The target is a MoaD/ThiS family protein from Solidesulfovibrio.

Target sequence: MSRAVSVRLLAGLARQAASAPPDGRLDLADGETVASLAARCGVDPAAVGTVLVNGRAAGPEVRLAPGDDVVFVPPITGG

Starting antibody Fv, numbered sequentially along each chain: VH: EVKLVESGGGLVKPGGSLKLSCAASGFTLEEYLISWVRQTPEKRLEWVVSILFDDYKLYLDSVKGRFTVSRDNARNILYLQMTSLRSEDTAMYFCARFYQDIEDGYFIIDVWGAGTSVTVSS VL: DVLMTQTPLSLPVSLGDQASISCRSSQTLDNSDGNLLVDWFLQKPGQSPKLLIYKGSNRESGVPDRFSGSGSGTDFTLKISRVEAEDLGVYYCFQGQQVPYTFGGGTKLEIK

A model of the two together, with the target as the first chain:
């Protein structure tokens, strides 16, 4: 509980993510990054357009902390 | 042609309520980060709220609990329900579309509406 | 919150002058690749804002090459090499990296 993050996979990412937590909570592994969290959820890196960590756009190497709110956004194909 | 048209602005007393609409054409609102941005009488621009896929919403702290963003996907209309209005909410309210930059994964405003005026005054 | 501070507030010019507008952020707005995540808008009189420069130095489609953006870290600059009448209005810098998204206070480019 004290070492968990909230994870939200928007649109089709939830369907792709075979290992996504059903309640949107995941215990942090030691040294967890955006990239490692995505891998643990089964998210294909090519299917992600934006990652928001506490509302900040974040790259794959960004380290996560307990209580972080992580949102994976697929590429927007319009325009 | 991509277009955003706001309506529903007006004069309202402090503590009152107002609902703004933004009709989109040329693209599907549900597929973009769509936002309300306001411009005060002093010409300051202030982001207010955004909505994205799956009704993921982001609010400016000062409007949280008073403003509710929503979307009618069938009609392609964005709404802003404002309650408990204050004089500092007086502004021109713009609907804005954010473009996603894939390289850096952040959002850039690429389309603005013409705006609708809200005045909160006794 | 990321504070965006623009200077000057008002910039009177003659047509044909160079113009330089400064924006400073309270936090670094670059990514790990060194790209600057600052955008610039122009709001002409009676109009809504329009995207001019994105990611520090990239001109939006249709924006003349007399507009250029540059910067590093927390300091960003918009330059106009030769001001034309169509360039008059209020310029805003903007960061869309960190919620709440924030604008600079604006710089009014006007004829002296």

All structures and binding effects here are computed, not measured.

## Round 1: heavy-chain Phe107Leu

Heavy-chain Phe107, in CDR-H3, rests against target Thr50. According to the prediction, the Phe107Leu variant binds worse than the starting design, which remains the incumbent. No reliable pose emerges, so it is only an inference that leucine covers Thr50 less well than a flat ring does.

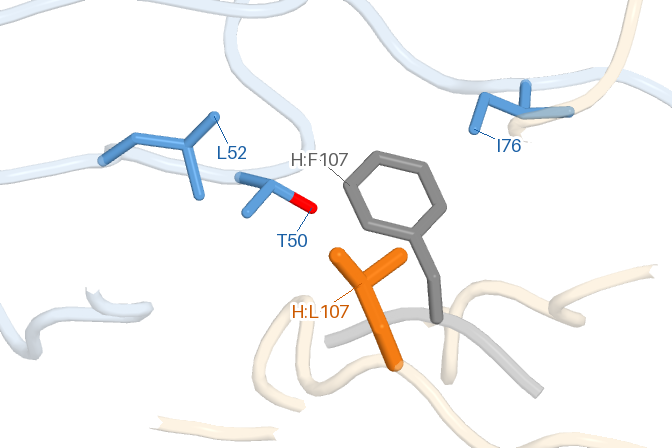
Heavy-chain Phe107Leu, with the old side chain in gray, the new one in orange, and target Thr50, Leu52 and Ile76 in blue. Dashes in these pictures mark polar contacts in a single prediction; the text follows the consensus of the predictions, so the two can differ.

## Round 2: heavy-chain Asp54Met

In CDR-H2, heavy-chain Asp54 hydrogen-bonds through its backbone to target Arg8 and through its side chain to the backbone of target Ala11. In silico, Asp54Met should lower affinity sharply, and it is dropped. The variant cannot be placed with confidence. Methionine probably fails to replace the carboxylate as a partner for Ala11.

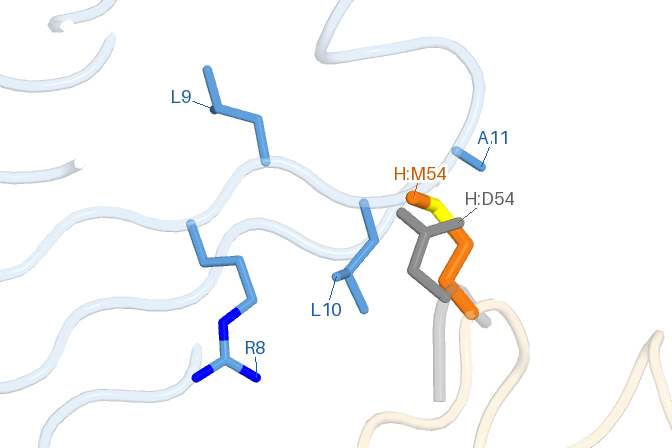
Heavy-chain Asp54Met beside target Arg8, Leu9, Leu10 and Ala11.

## Round 3: heavy-chain Leu52Asn and Gln100Leu

Heavy-chain Leu52, in CDR-H2, lies against target Leu10 and Val73. Heavy-chain Gln100, in CDR-H3, fits against target Gly49, Pro75 and Ile76, and hydrogen-bonds to Thr50 and the backbone of Pro74 and Ile76. Given Leu52Asn and Gln100Leu, the variant is expected to fall far short of the incumbent in binding, and neither is kept.

Its pose is uncertain. One change puts a polar group on a hydrophobic patch and the other removes a hydrogen-bonding amide, so either could be responsible.

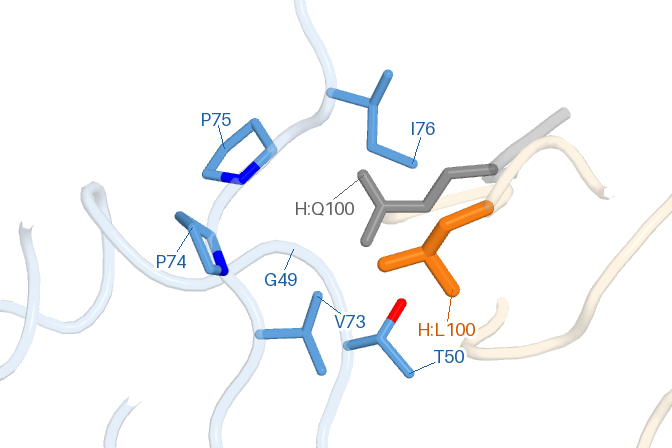
Heavy-chain Gln100Leu, laid onto the earlier design's pose, near target Gly49, Thr50, Pro74, Pro75 and Ile76.

## Round 4: heavy-chain Glu31Asp and light-chain Gln97Leu

Heavy-chain Glu31, in CDR-H1, only grazes target Ile76. Light-chain Gln97, in CDR-L3, leans on target Arg56 and shares a backbone-to-backbone hydrogen bond with Ala57. The predicted effect of Glu31Asp with Gln97Leu is much stronger binding, and the variant becomes the incumbent.

Heavy-chain Asp31 still just grazes the target, while light-chain Leu97 keeps the backbone bond and packs against target Ala57 as well as Arg56. The added nonpolar contact is a plausible cause, but neither change is tested alone.

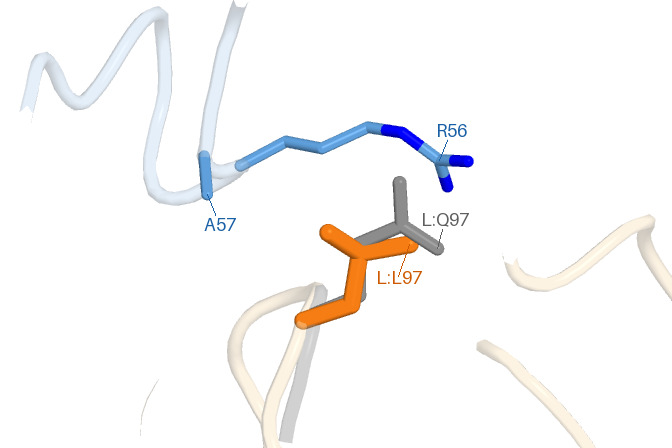
Light-chain Gln97Leu with target Arg56 and Ala57.

## Round 5: heavy-chain Phe107Leu

Phe107Leu returns on the new incumbent, where the heavy-chain ring still sits against target Thr50. Judged against that design, the variant's modelled hold is much looser, so phenylalanine stays. The leucine only brushes target Thr50 and Ile76, and the backbone of light-chain Thr28 loses a hydrogen bond to target Arg56. The smaller side chain seems to underfill the site, perhaps unsettling the light chain too.

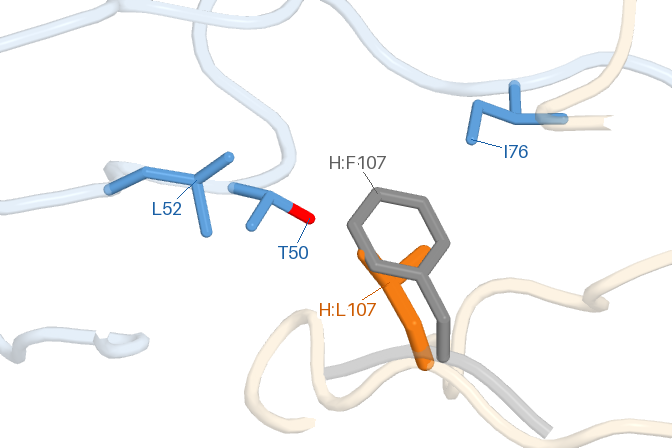
Heavy-chain Phe107Leu near target Thr50, Leu52 and Ile76.

## Round 6: heavy-chain Gly105Arg

Heavy-chain Gly105, in CDR-H3, hydrogen-bonds through its backbone to target Thr50. Gly105Arg yields a binder predicted to grip less firmly than the incumbent, and it is set aside. The bond disappears, and arginine makes only glancing contact with target Val48, Gly49, Thr50, Ala57 and Pro60. Glycine's small size and flexibility probably let the loop approach closely enough to bond.

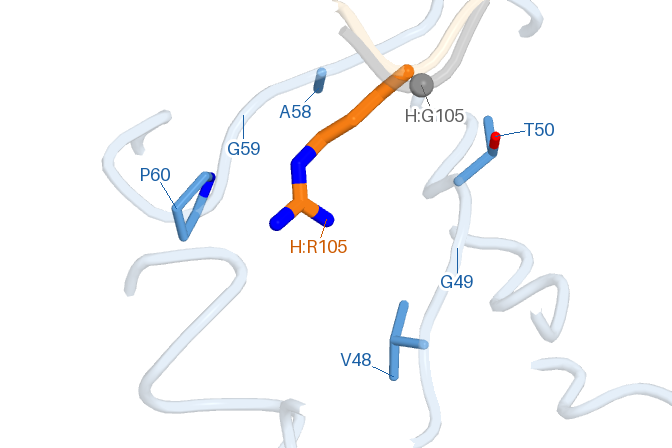
Heavy-chain Gly105Arg near target Val48, Gly49, Thr50 and Pro60.

## Round 7: heavy-chain Tyr56Gly

Heavy-chain Tyr56, in CDR-H2, covers target Arg8, Leu10 and Val71. According to the prediction, the Tyr56Gly variant binds about as well as the incumbent, which stays.

Glycine scarcely reaches target Leu10. Heavy-chain Asp55 now packs against that leucine and takes over from heavy-chain Asp54 in bonding to target Ala11, while heavy-chain Gln100 loses its bond to target Pro74. Rearrangement of CDR-H2 may make up for the missing ring.

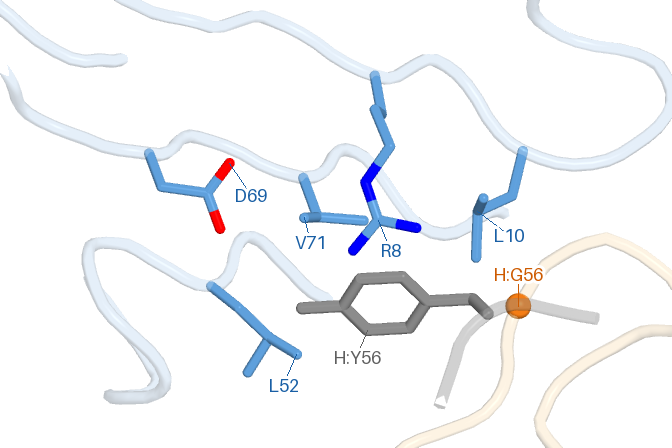
Heavy-chain Tyr56Gly with target Arg8, Leu10 and Val71.

## Round 8: heavy-chain Gln100Trp

Heavy-chain Gln100 sits among target Gly49, Pro75 and Ile76, bonding to Thr50 and the backbone of Pro74 and Ile76. In silico, Gln100Trp should greatly lower affinity, so glutamine is retained. The model settles on no dependable pose. A bulky indole likely fits poorly here, and it cannot both donate and accept hydrogen bonds as an amide does.

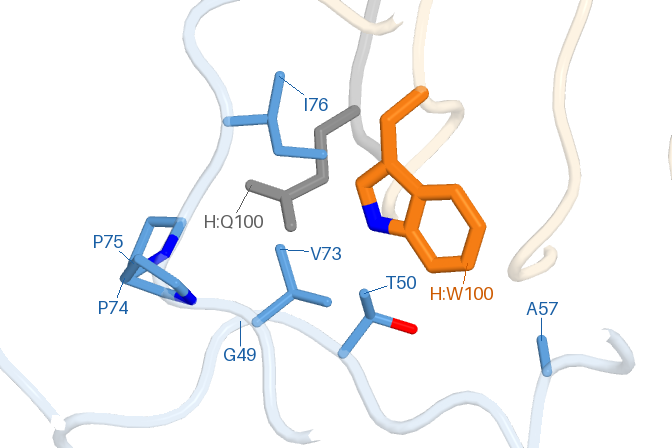
Heavy-chain Gln100Trp among target Gly49, Thr50, Pro74, Pro75 and Ile76.

## Round 9: heavy-chain Asp54Asn and Tyr106Leu

Heavy-chain Asp54 bonds to target Arg8 and Ala11, while heavy-chain Tyr106, in CDR-H3, skims target Ala57. Given Asp54Asn and Tyr106Leu, the variant is expected to fall short of the incumbent in binding, and both are discarded.

Heavy-chain Leu106 skims the same alanine, but heavy-chain Asn54 has no stable contact. This suggests that aspartate's charge matters as well as its shape, though losing the tyrosine may contribute.

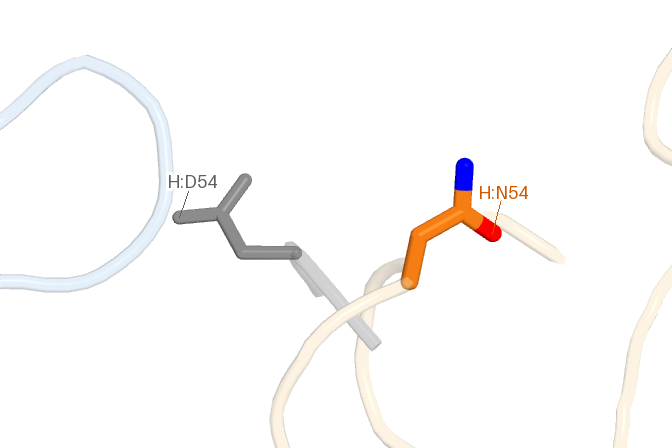
Heavy-chain Asp54Asn, with the old binder laid onto the new pose and no target residue close enough to draw.

## Round 10: heavy-chain Tyr99Ile

Heavy-chain Tyr99, in CDR-H3, makes no consistent contact with the target. The computed effect of Tyr99Ile is stronger binding, and the change is carried forward. Isoleucine makes no consistent contact either, so the contacts do not explain the gain. It may help shape the loop beside heavy-chain Gln100.

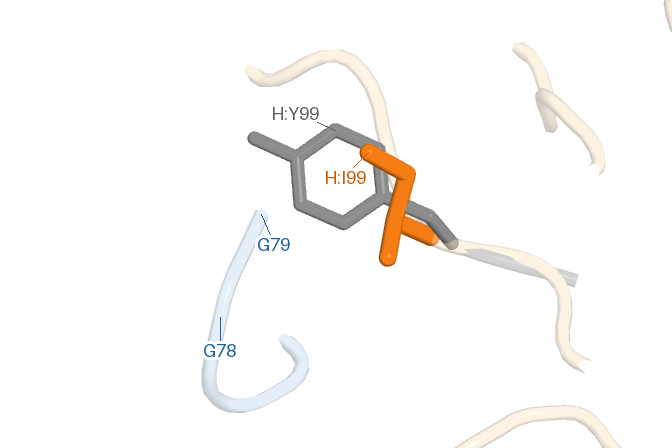
Heavy-chain Tyr99Ile with target Gly78 and Gly79.

## Round 11: heavy-chain Phe107Asp

Heavy-chain Phe107Asp replaces the ring against target Thr50 with a short acid. Judged against the incumbent, the variant's predicted hold is far looser, and it is rejected. Its position on the target is unresolved. Since leucine also fares poorly, the site probably needs a broad nonpolar face, and burying a charge may add to the cost.

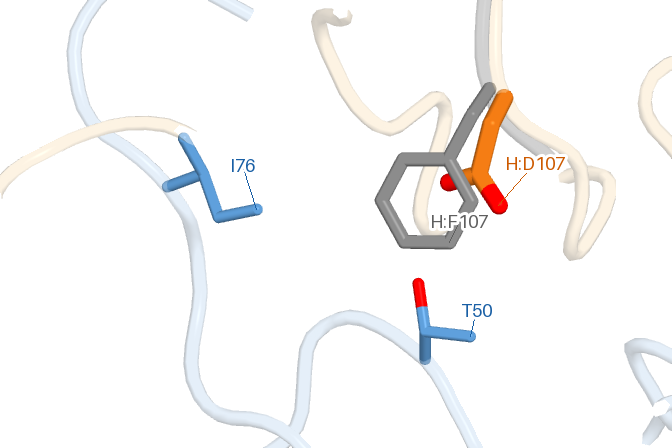
Heavy-chain Phe107Asp, laid onto the earlier design's pose, near target Thr50 and Ile76.

## Round 12: heavy-chain Ile102Leu

In the incumbent, heavy-chain Ile102 of CDR-H3 lightly touches target Gly49. Ile102Leu yields a binder expected to grip about as firmly, so isoleucine stays. Leucine settles against target Pro75, apparently trading one modest nonpolar contact for another.

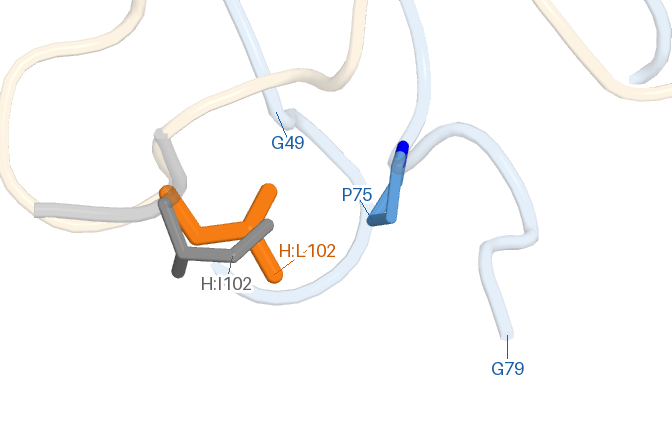
Heavy-chain Ile102Leu near target Gly49, Pro75 and Gly79.

## Round 13: light-chain Gln98Ile

Light-chain Gln98, in CDR-L3, hydrogen-bonds to the backbone of target Asn54 and lies along Arg56. According to the prediction, the Gln98Ile variant binds far worse than the incumbent and is not kept.

Isoleucine still meets target Arg56 but cannot make the side-chain bond. That arginine also loses its hydrogen bond with light-chain Thr28 and its packing with light-chain Leu97. The glutamine may therefore hold this whole patch in register.

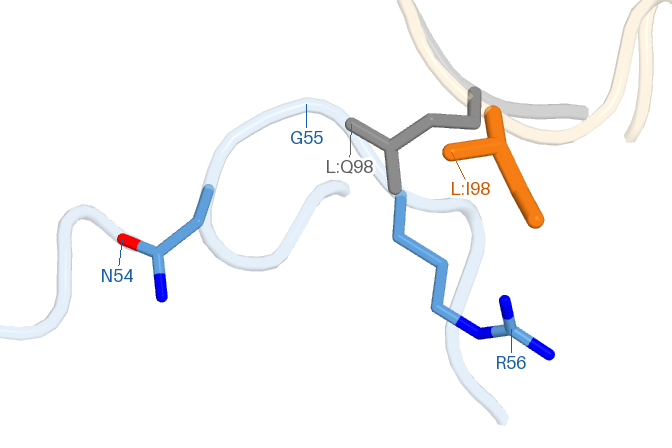
Light-chain Gln98Ile beside target Asn54, Gly55 and Arg56.

## Round 14: heavy-chain Asp54Phe and light-chain Gln98Asp

Heavy-chain Asp54 bonds to the backbone of target Ala11. Light-chain Gln98 bonds to that of target Asn54 and rests on Arg56. In silico, Asp54Phe with Gln98Asp should lower affinity steeply, and the incumbent stands.

The new phenylalanine packs against target Ala11, and the new aspartate both packs against target Arg56 and forms a salt bridge with it. These contacts apparently do not repay the lost bonds to the target's backbone, though the blame cannot be divided between the changes.

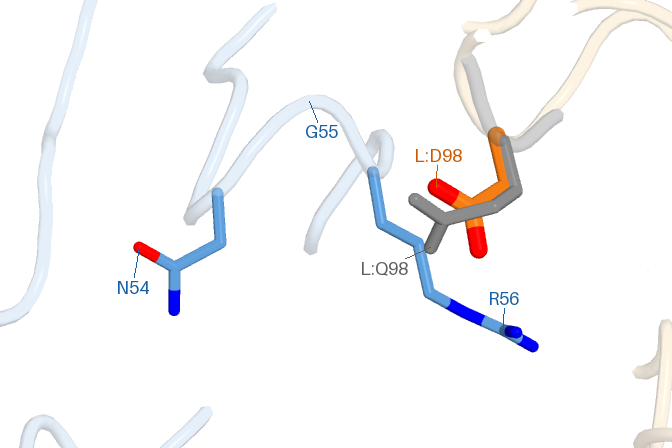
Light-chain Gln98Asp beside target Asn54, Gly55 and Arg56.

## Round 15: heavy-chain Leu33Val

Heavy-chain Leu33, in CDR-H1, has only marginal contact with target Ile76. Given Leu33Val, the variant is expected to surpass the incumbent in binding, and it takes over. Valine packs against target Ile76, and heavy-chain Leu52 regains contact with target Leu10. The shorter side chain probably lets the surfaces sit closer together.

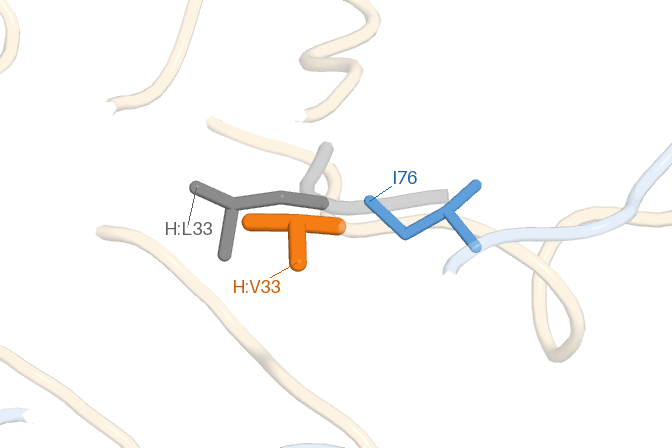
Heavy-chain Leu33Val with target Ile76.

## Round 16: light-chain Ser32Asn

Light-chain Ser32, in CDR-L1, has no lasting contact with the target. The modelled effect of Ser32Asn is that binding gets neither appreciably stronger nor weaker, so serine stays. Asparagine does hydrogen-bond to target Glu61, but a bond at the rim may do little more than replace one to water.

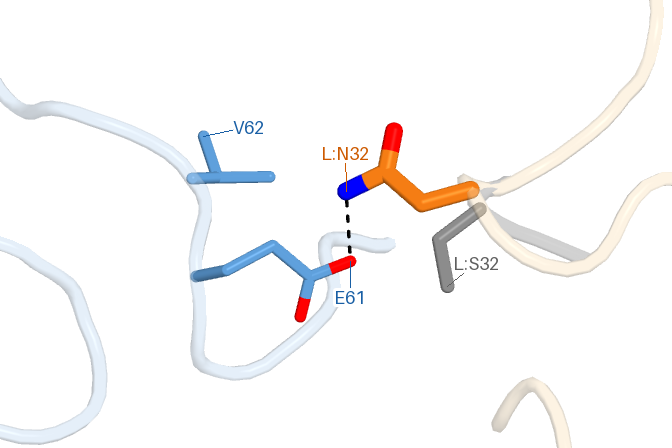
Light-chain Ser32Asn near target Glu61 and Val62.

## The resulting design

The best design is the round 15 variant, carrying heavy-chain Glu31Asp, Leu33Val and Tyr99Ile with light-chain Gln97Leu. It is predicted to bind far better than the start, and its interface is modelled with confidence.

Final sequence: VH: EVKLVESGGGLVKPGGSLKLSCAASGFTLEDYVISWVRQTPEKRLEWVVSILFDDYKLYLDSVKGRFTVSRDNARNILYLQMTSLRSEDTAMYFCARFIQDIEDGYFIIDVWGAGTSVTVSS VL: DVLMTQTPLSLPVSLGDQASISCRSSQTLDNSDGNLLVDWFLQKPGQSPKLLIYKGSNRESGVPDRFSGSGSGTDFTLKISRVEAEDLGVYYCFQGLQVPYTFGGGTKLEIK

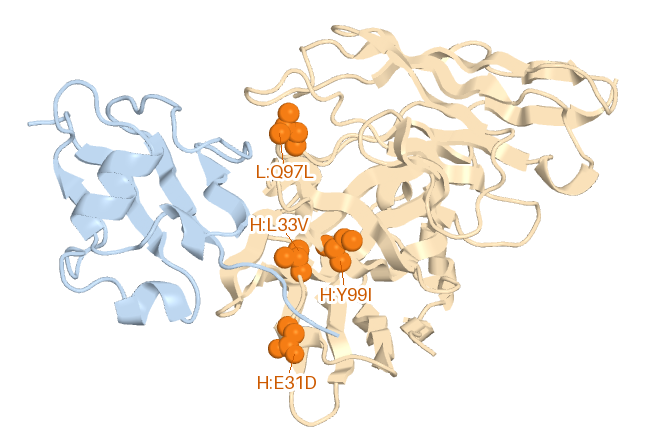
The final complex, with the target in pale blue, the binder in pale orange, and side chains that differ from the start as orange spheres.

## What this target wants

The predictions favor polar side chains that bond to the target's backbone: heavy-chain Gln100 at target Pro74 and Ile76, heavy-chain Asp54 at target Ala11, and light-chain Gln98 at target Asn54. Around target Thr50, they favor an aromatic ring at heavy-chain 107 and glycine at heavy-chain 105. Light-chain Leu97 and Val99 add backbone pairing with target Ala57 and Gly55.

The favored packing is largely hydrophobic. Heavy-chain Tyr32, a compact Val33 and Phe53 meet target Ile76, heavy-chain Leu52 and Phe53 cover target Leu10, and light-chain Leu97 lies over target Arg56 and Ala57. Isoleucine is preferred to tyrosine at heavy-chain 99 despite having no steady contact. Heavy-chain 56 and 102 and light-chain 32 each tolerate the one change tried, without gain.

The predictions argue against shrinking or charging heavy-chain 107, putting a bulky residue at heavy-chain 105, and giving up the side chains that bond to the target's backbone, even for new packing or a salt bridge.